# Minibinder variants against the anaerobic benzoate catabolism transcriptional regulator

The target is the anaerobic benzoate catabolism transcriptional regulator from Pseudomonadota.

Target sequence: MKVHDKIRTMRELRHWSQEEMAARLSMSTNGYAKLERGETRLNIPKLEQIAGVLDVGLNDLMAISERSVICLFNENGPHSNNYYANSSQELTTEINRLQQQLQHQEALGAQKDALIAQQAREIETLRTLVAVLQKNGSA

Starting binder sequence: SISEAMRIVKRKMEAVQDKIIRATNSINDVERALAAMSDSHPKFPKAEAILLILKIEKNQLMLEGKALLQQYIELWQMQ

Predicted structure:
């Protein structure tokens, strides 16, 4: 079944007019009528809005298993309408933030390793000096 | 065919979902380990780095999943 036919069927099962459906979607009646005729390109945000108005899960609207979609967003509630709560831009921004944080932590680790290596060399110098002083004192 | 392409995309979406679940479980395991250890524990900095790497991987997988879902929707509208 094509997506636009399924949306129409679900509206008709609820005994809603195209005008009532359009109002719930904050669309003009003509704009909604175009959507049902398949003249409107649908994307994830629009499908999430439609699923919300129809009170169904996005996976049910698209006839795909919850395993394909639901765990991308959240597991709570009978209708997991937030399948892609974060936009691609938000996800990209978060990746960049985490990468910067990782780079900073790696730089701090390298600074700590260099300091430890320096301190280890200083300790070895002192141990050598103590050994020399103890040997001369014994001899 | 469009139907065959849709089955391929759906299988890829399911595979990505499995990877996200595994990454999420690993993140939870590392977070519990960090909560149980002292900030001065010798492995604390490495565990923090592992956590960041896992979170990066999870967000990258979520981007891949969104792209696959968008492809599936485009194919679905072409039938």
């Amino acid at each position: 079944m094509k997506v636009h036919d399924k949306i129409r069927t679900m509206r008709e099962l609820r005994h809603w007019s195209q005008e009532e459906m359009a109002a719930r979607l904050s669309m003009s009646t003509n704009g909604y009528a175009k959507l049902e005729r398949g003249e409107t390109r649908l994307n994830i945000p629009k499908l999430e809005q439609i699923a919300g108005v129809l009170d169904v899960g996005l996976n049910d609207l698209m006839a795909i298993s919850e395993r394909s979609v639901i765990c991308l967003f959240n597991e709570n509630g009978p209708h997991s309408n937030n399948y892609y709560a974060n936009s691609s831009q938000e996800l990209t921004t978060e990746i960049n933030r985490l990468q910067q944080q990782l780079q900073h932590q790696e730089a701090l680790g390298a600074q700590k390793d260099a300091l430890i290596a320096q301190q280890a060399r200083e300790i070895e110098t002192l141990r050598t000096l103590v050994a020399v002083l103890q040997k001369n004192g014994s001899a | 065919s469009i139907s065959e392409a849709m089955r391929i995309v759906k299988r890829k979406m399911e595979a990505v979902q499995d990877k996200i679940i595994r990454a999420t479980n690993s993140i939870n395991d590392v977070e519990r380990a960090l909560a149980a250890m002292s900030d001065s524990h010798p492995k604390f900095p490495k565990a923090e780095a592992i956590l960041l790497i896992l979170k990066i991987e999870k967000n990258q997988l979520m981007l891949e999943g969104k792209a696959l879902l968008q492809q599936y929707i485009e194919l679905w509208q072409m039938q």

All structures and binding outcomes here are computed predictions, with no experimental measurements behind them.

## Ile20→Leu, Lys55→Val, Gly65→Met and Gln79→Arg

With these four edits, predicted binding is much weaker than for the starting design, which serves as the template. In the template, Ile20 rests against target Leu72 and Lys55 against target Leu98, while Gly65 and Gln79 make little or no contact. The candidate cannot be placed reliably on the target, and no single edit can be blamed.

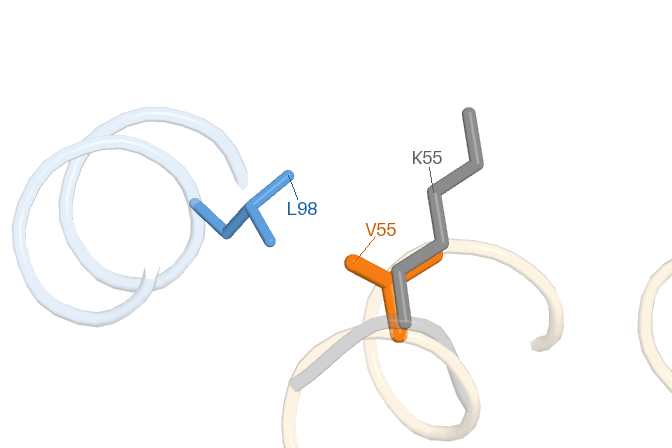
Lys55→Val is overlaid on the template's pose, with the old side chain gray, the new one orange and target Leu98 blue. In every panel, a dashed line is a polar contact in that particular model; the discussion ignores those that don't recur across predictions.

## Glu48→Arg

Glu48→Arg alone is predicted to be very harmful. The glutamate only grazes target Gln105, yet arginine leaves no dependable binding arrangement. Charge reversal or added length may matter, but that faint contact does not explain the loss.

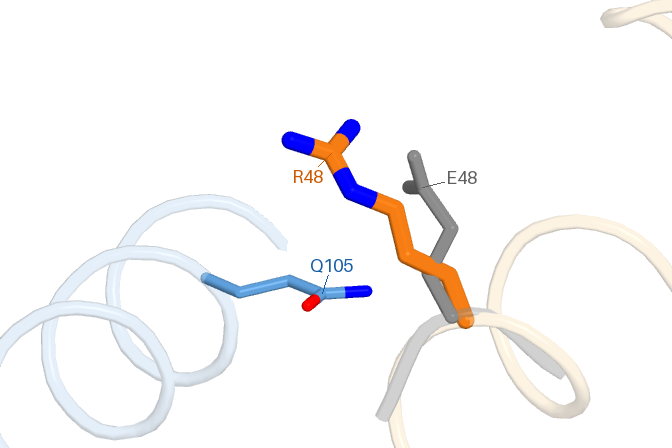
Glu48→Arg is overlaid on the template's pose beside target Gln105.

## Ile50→Arg and Glu74→Asp

Predicted affinity increases with this pair, and the candidate becomes the template. Position 50 has no lasting target contact before or after. The shorter Asp74 keeps the salt bridge to target Arg41, and binder Gln77 now also lies against that arginine. A shorter acid may position Arg41 more favorably, although neither edit is tested alone.

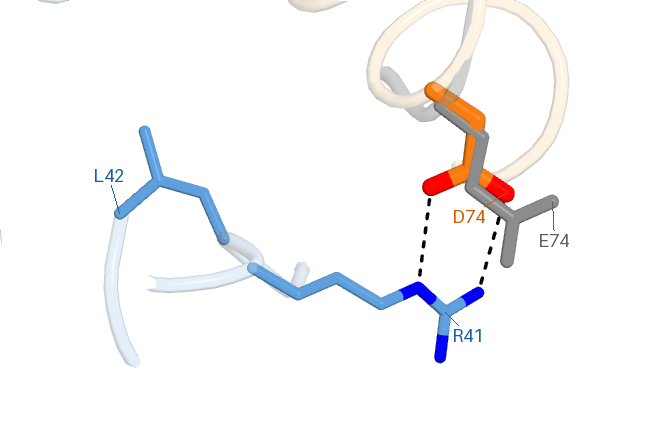
Glu74→Asp is shown with target Arg41 and Leu42.

## Glu48→Leu, Leu52→Lys, Leu69→Gly and Gln79→Asn

This candidate is predicted to bind far worse than the template, and its placement is uncertain. Template Leu52 contacts target Gln101 and Leu102, and Leu69 contacts target Ile44, Met62 and Tyr84. Lysine and glycine plausibly sacrifice hydrophobic packing at both sites, though the other edits may contribute.

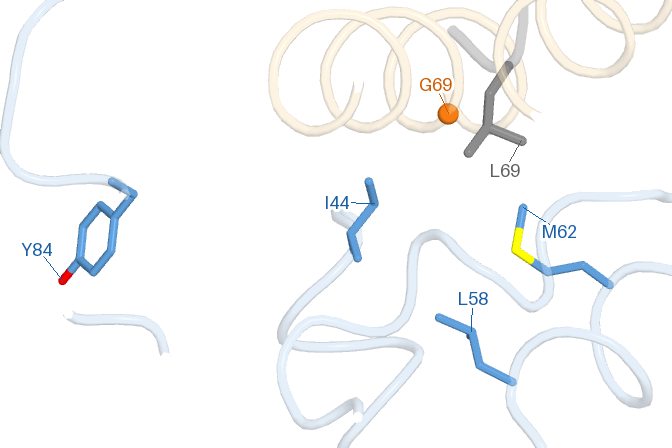
Leu69→Gly is shown with target Ile44, Leu58, Met62 and Tyr84.

## Asn59→Met, Leu63→Gln, Gln77→Glu and Gln79→Met

Together these edits weaken predicted binding. Met59 reaches more of the target helix around Ile95, while polar Gln63 trades contact with target Ser88 for a hydrogen bond to target Thr92. Glu77 retains only the hydrogen bond to the target's Leu42 backbone, and Met79 loses a backbone hydrogen bond to target Lys2. The losses appear to outweigh the added packing.

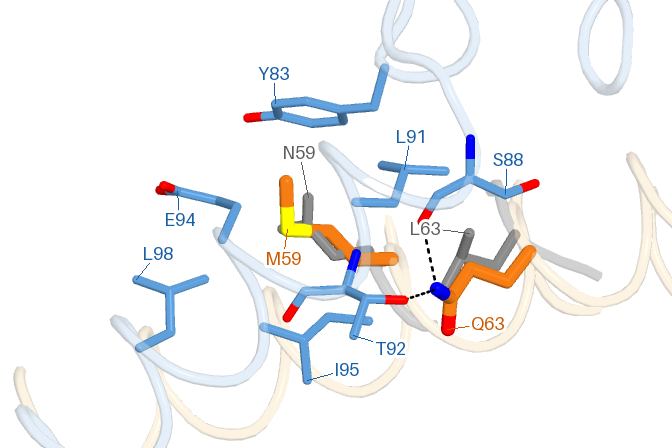
Leu63→Gln and Asn59→Met appear with target Ser88, Leu91, Thr92 and Ile95.

## Leu63→Phe

Predicted affinity decreases sharply with Leu63→Phe. The leucine sits against Ser88, Leu91 and Ile95 on one face of a target helix, whereas the candidate has no trustworthy bound pose. Both side chains are hydrophobic, so the ring's size or shape is the likely problem.

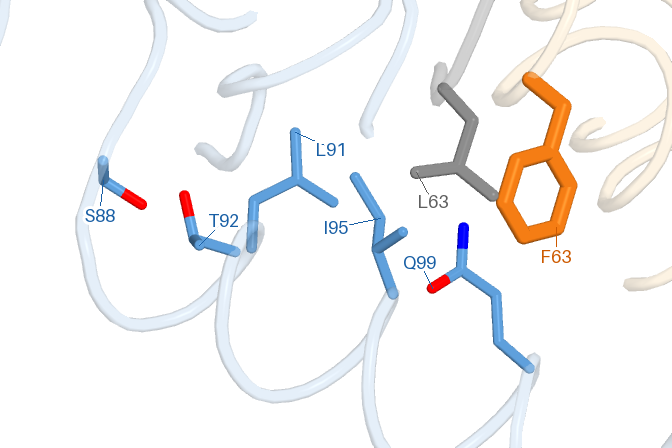
Leu63→Phe is shown with target Ser88, Leu91, Thr92 and Ile95.

## Ile73→Asp

Ile73→Asp is predicted to be harmful. Isoleucine occupies a hydrophobic patch formed by target Leu42, Ile44, Leu47 and Met62. Aspartate holds none of these contacts, the binder shifts, and its Leu69 separates from target Met62. The cost of burying a charge among nonpolar side chains probably accounts for this.

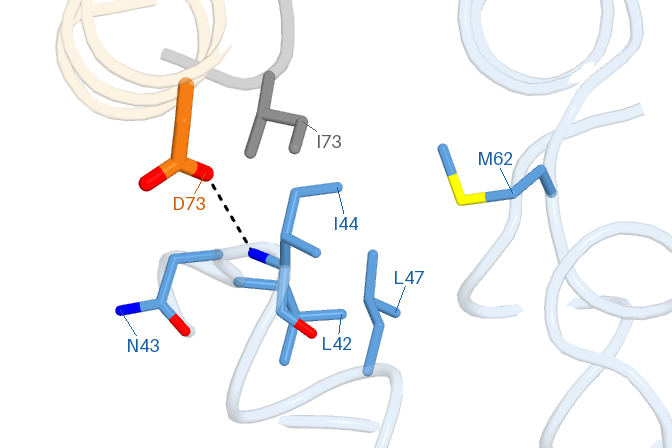
Ile73→Asp is shown with target Leu42, Ile44, Leu47 and Met62.

## Ala49→Tyr and Asn59→Leu

These two edits leave predicted binding about the same and are not carried forward. Where Ala49 only brushes target Leu102, tyrosine packs against it and hydrogen-bonds to target Glu106. Leu59 keeps contact with target Ile95 and adds Glu94, but binder Lys55 loses target Leu98. The new contacts bring no evident net benefit.

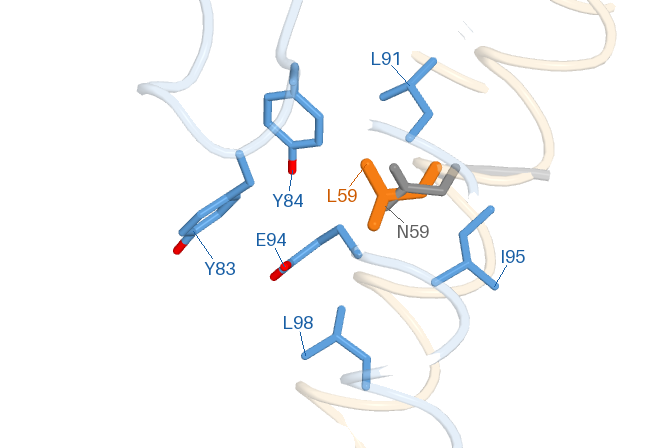
Asn59→Leu appears with target Leu91, Glu94, Ile95 and Leu98.

## Gln17→Gly

Predicted binding is stronger with Gln17→Gly, which joins the template. Glutamine lies against target Arg67 and Ile70, which glycine scarcely reaches. Elsewhere, binder Asp18, Asn59 and Met62 gain contacts with target Arg67, Leu91 and Cys71, respectively, while binder Glu14 loses target Ser68. Removing the side chain may let neighboring surfaces settle together.

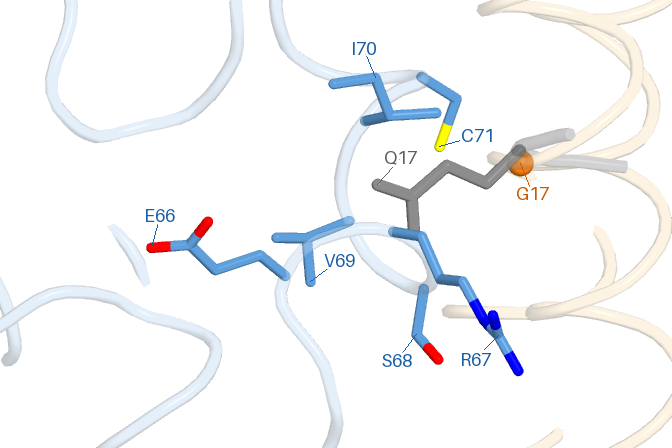
Gln17→Gly is shown with target residues Glu66 through Cys71.

## Gly65→Asp, Lys66→Ser, Gln70→Tyr and Trp76→Ile

This combination greatly decreases predicted affinity. Ser66 gives up the lysine's packing against target Cys71 and Leu91, and Tyr70 loses a hydrogen bond to the target's Ile44 backbone. Ile76 abandons the tryptophan's contacts with the target's N-terminus and Met62, and Asp65 hardly engages. The binder shifts, probably because several anchors disappear together.

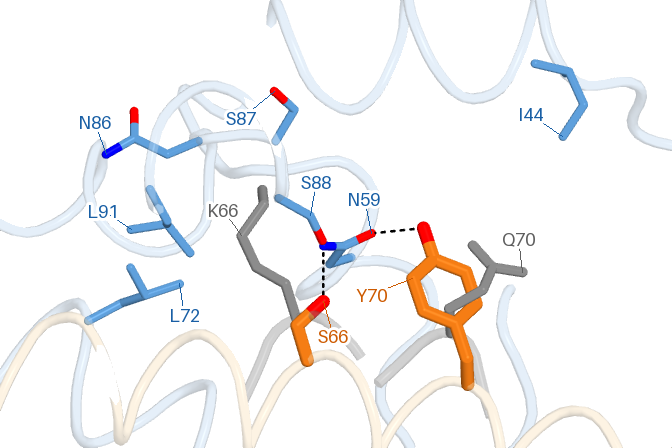
Lys66→Ser and Gln70→Tyr appear with target Ile44, Ser88 and Leu91.

## Gly65→Trp and Ile73→Tyr

The candidate with both aromatic residues is predicted to bind much worse. Trp65 reaches target Leu72 and Tyr84, where glycine only skims target Cys71. Tyr73, however, keeps just Met62 of the target's hydrophobic patch, and the binder's first helix loses contacts with target Arg67 and Ser68. Either bulky ring could be disturbing the fit.

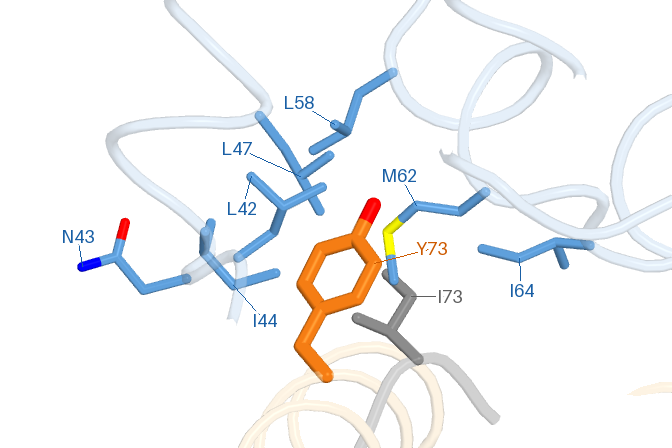
Ile73→Tyr is shown with target Leu42, Ile44, Leu47 and Met62.

## Met13→Thr, Glu14→Gly, Ile53→Val and Lys66→Leu

As a group these edits are predicted to be helpful, and all enter the template. Thr13 and the Gly14 backbone form hydrogen bonds to target Ser68, while Glu14's salt bridge to target Arg67 disappears. Val53 preserves contact with target Leu102, and Leu66 keeps target Cys71 and Leu91 while adding Ser87. Binder Lys10 also engages target Ala63 and Ile64. The new hydrogen bonds and a more hydrophobic position 66 may both help, but their effects cannot be separated.

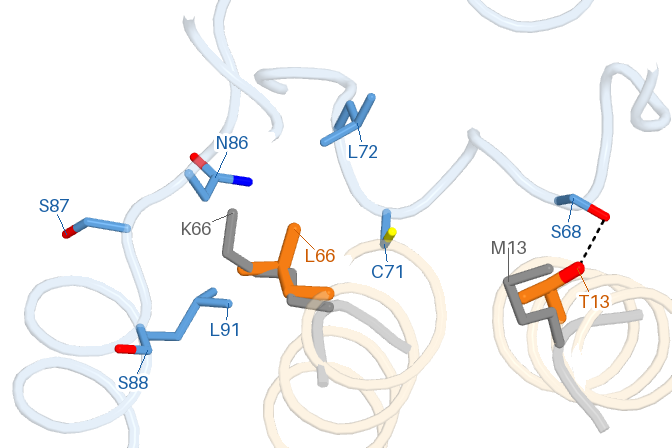
Lys66→Leu and Met13→Thr appear with target Ser68, Cys71, Ser87 and Leu91.

## Met62→Val and Gln70→His

Predicted binding is weaker with this pair. The shorter Val62 still meets target Leu91 but no longer reaches Cys71. His70 touches target Ile44 in place of Asn43 and lacks the glutamine's hydrogen bond to the target's Leu42 backbone. Either loss could underlie the decline.

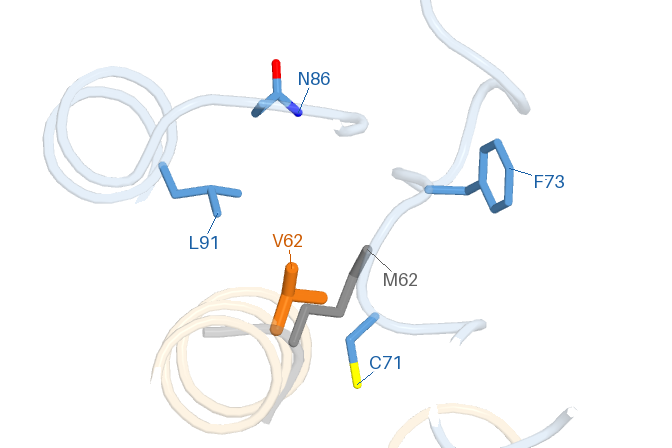
Met62→Val is shown with target Cys71, Phe73, Asn86 and Leu91.

## Val53→Met and Gln70→Trp

A large decrease in predicted affinity follows these edits. Met53 contacts target Leu102 as valine does. Trp70, like histidine, exchanges the hydrogen bond to target Leu42 for contact with Ile44, and binder Leu63, Leu66 and Leu69 each lose some packing. This suggests that the large ring is responsible, although it is not tested alone.

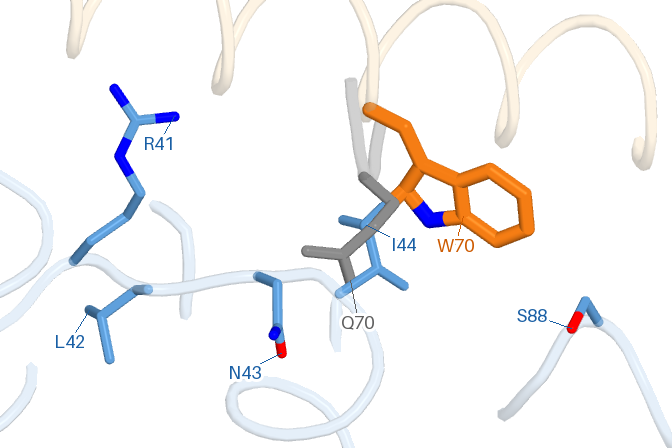
Gln70→Trp is shown with target Arg41, Leu42, Asn43 and Ile44.

## Leu63→Trp

With Leu63→Trp, the binder is predicted to bind far worse. Tryptophan retains target Ser88 and Leu91 but loses Ile95, and binder Glu48, Gln60 and Leu66 lose contacts along the same target helix. Taken with the phenylalanine result, this implies a site poorly shaped for aromatic rings.

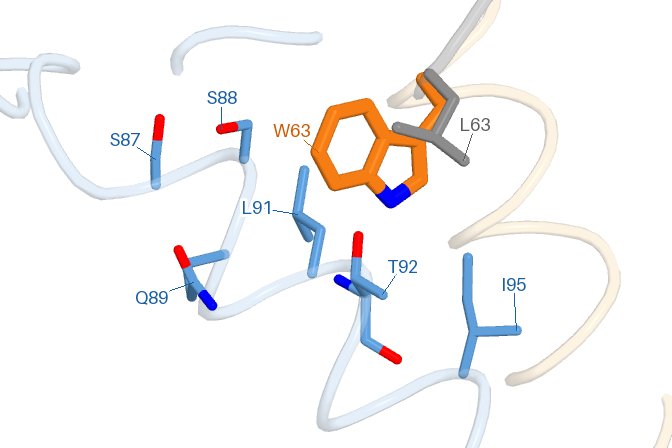
Leu63→Trp appears with target Ser88, Leu91, Thr92 and Ile95.

## Gly14→Tyr, Asp18→Glu, Asn59→Trp and Asp74→Trp

These four edits make predicted binding much weaker. Trp59 spreads over the target helix around Ile95, and Trp74 replaces the salt bridge to target Arg41 with packing and a hydrogen bond to the target's Leu42 backbone. Tyr14 loses the hydrogen bond to target Ser68, Glu18 loses the salt bridge to target Arg67, and binder Lys10 and Thr13 also lose hydrogen bonds. Added bulk apparently cannot replace these polar interactions.

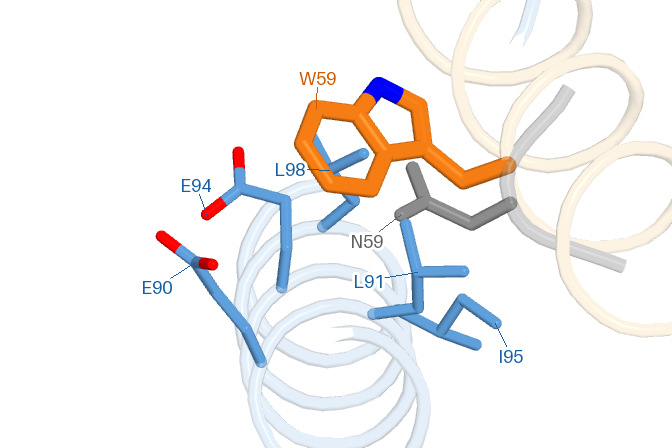
Asn59→Trp is shown with target Leu91, Glu94, Ile95 and Leu98.

## The best design and what the target wants

The best design carries Met13→Thr, Glu14→Gly, Gln17→Gly, Ile50→Arg, Ile53→Val, Lys66→Leu and Glu74→Asp. It is predicted to bind far better than the starting design, and its interface is modelled with confidence.

Final binder sequence: SISEAMRIVKRKTGAVGDKIIRATNSINDVERALAAMSDSHPKFPKAEARLLVLKIEKNQLMLEGLALLQQYIDLWQMQ

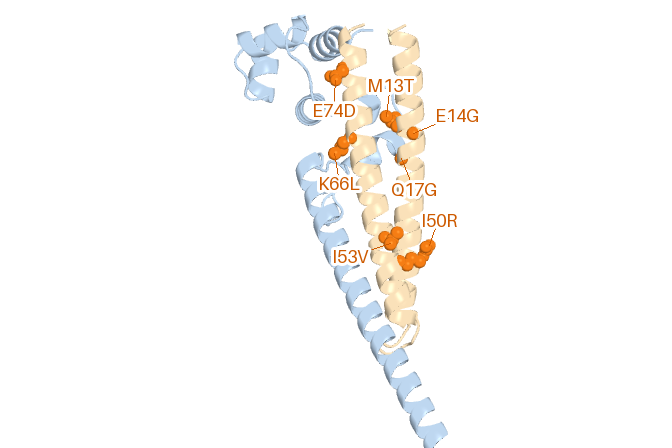
The whole complex shows the target in pale blue and the binder in pale orange, with side chains that differ from the start as orange spheres.

The predictions favor a largely aliphatic face on the binder's second helix. Leu52, Val53, Ile56 and Leu63 follow the target helix from Ser88 to Leu102, while Met62 and Leu66 bridge target Cys71 and Leu91. Binder Leu69 and Ile73 cover the region around target Ile44, and the aromatic Tyr72 and Trp76 meet target Met62.

Around this core, the favored design has an acid at binder position 74 for target Arg41, and glutamines at 70 and 77 that hydrogen-bond to the target's Leu42 backbone. On the first helix, small residues at 13, 14 and 17 accompany Asp18 beside target Arg67 and Ser68. Of the retained edits, only Gln17→Gly is shown to improve predicted binding by itself.

Single-edit predictions argue against aromatic rings at binder position 63, aspartate at 73 and arginine at 48. Rings at 70 and replacements for Gly65 also look unfavorable, though that evidence comes only from combined edits.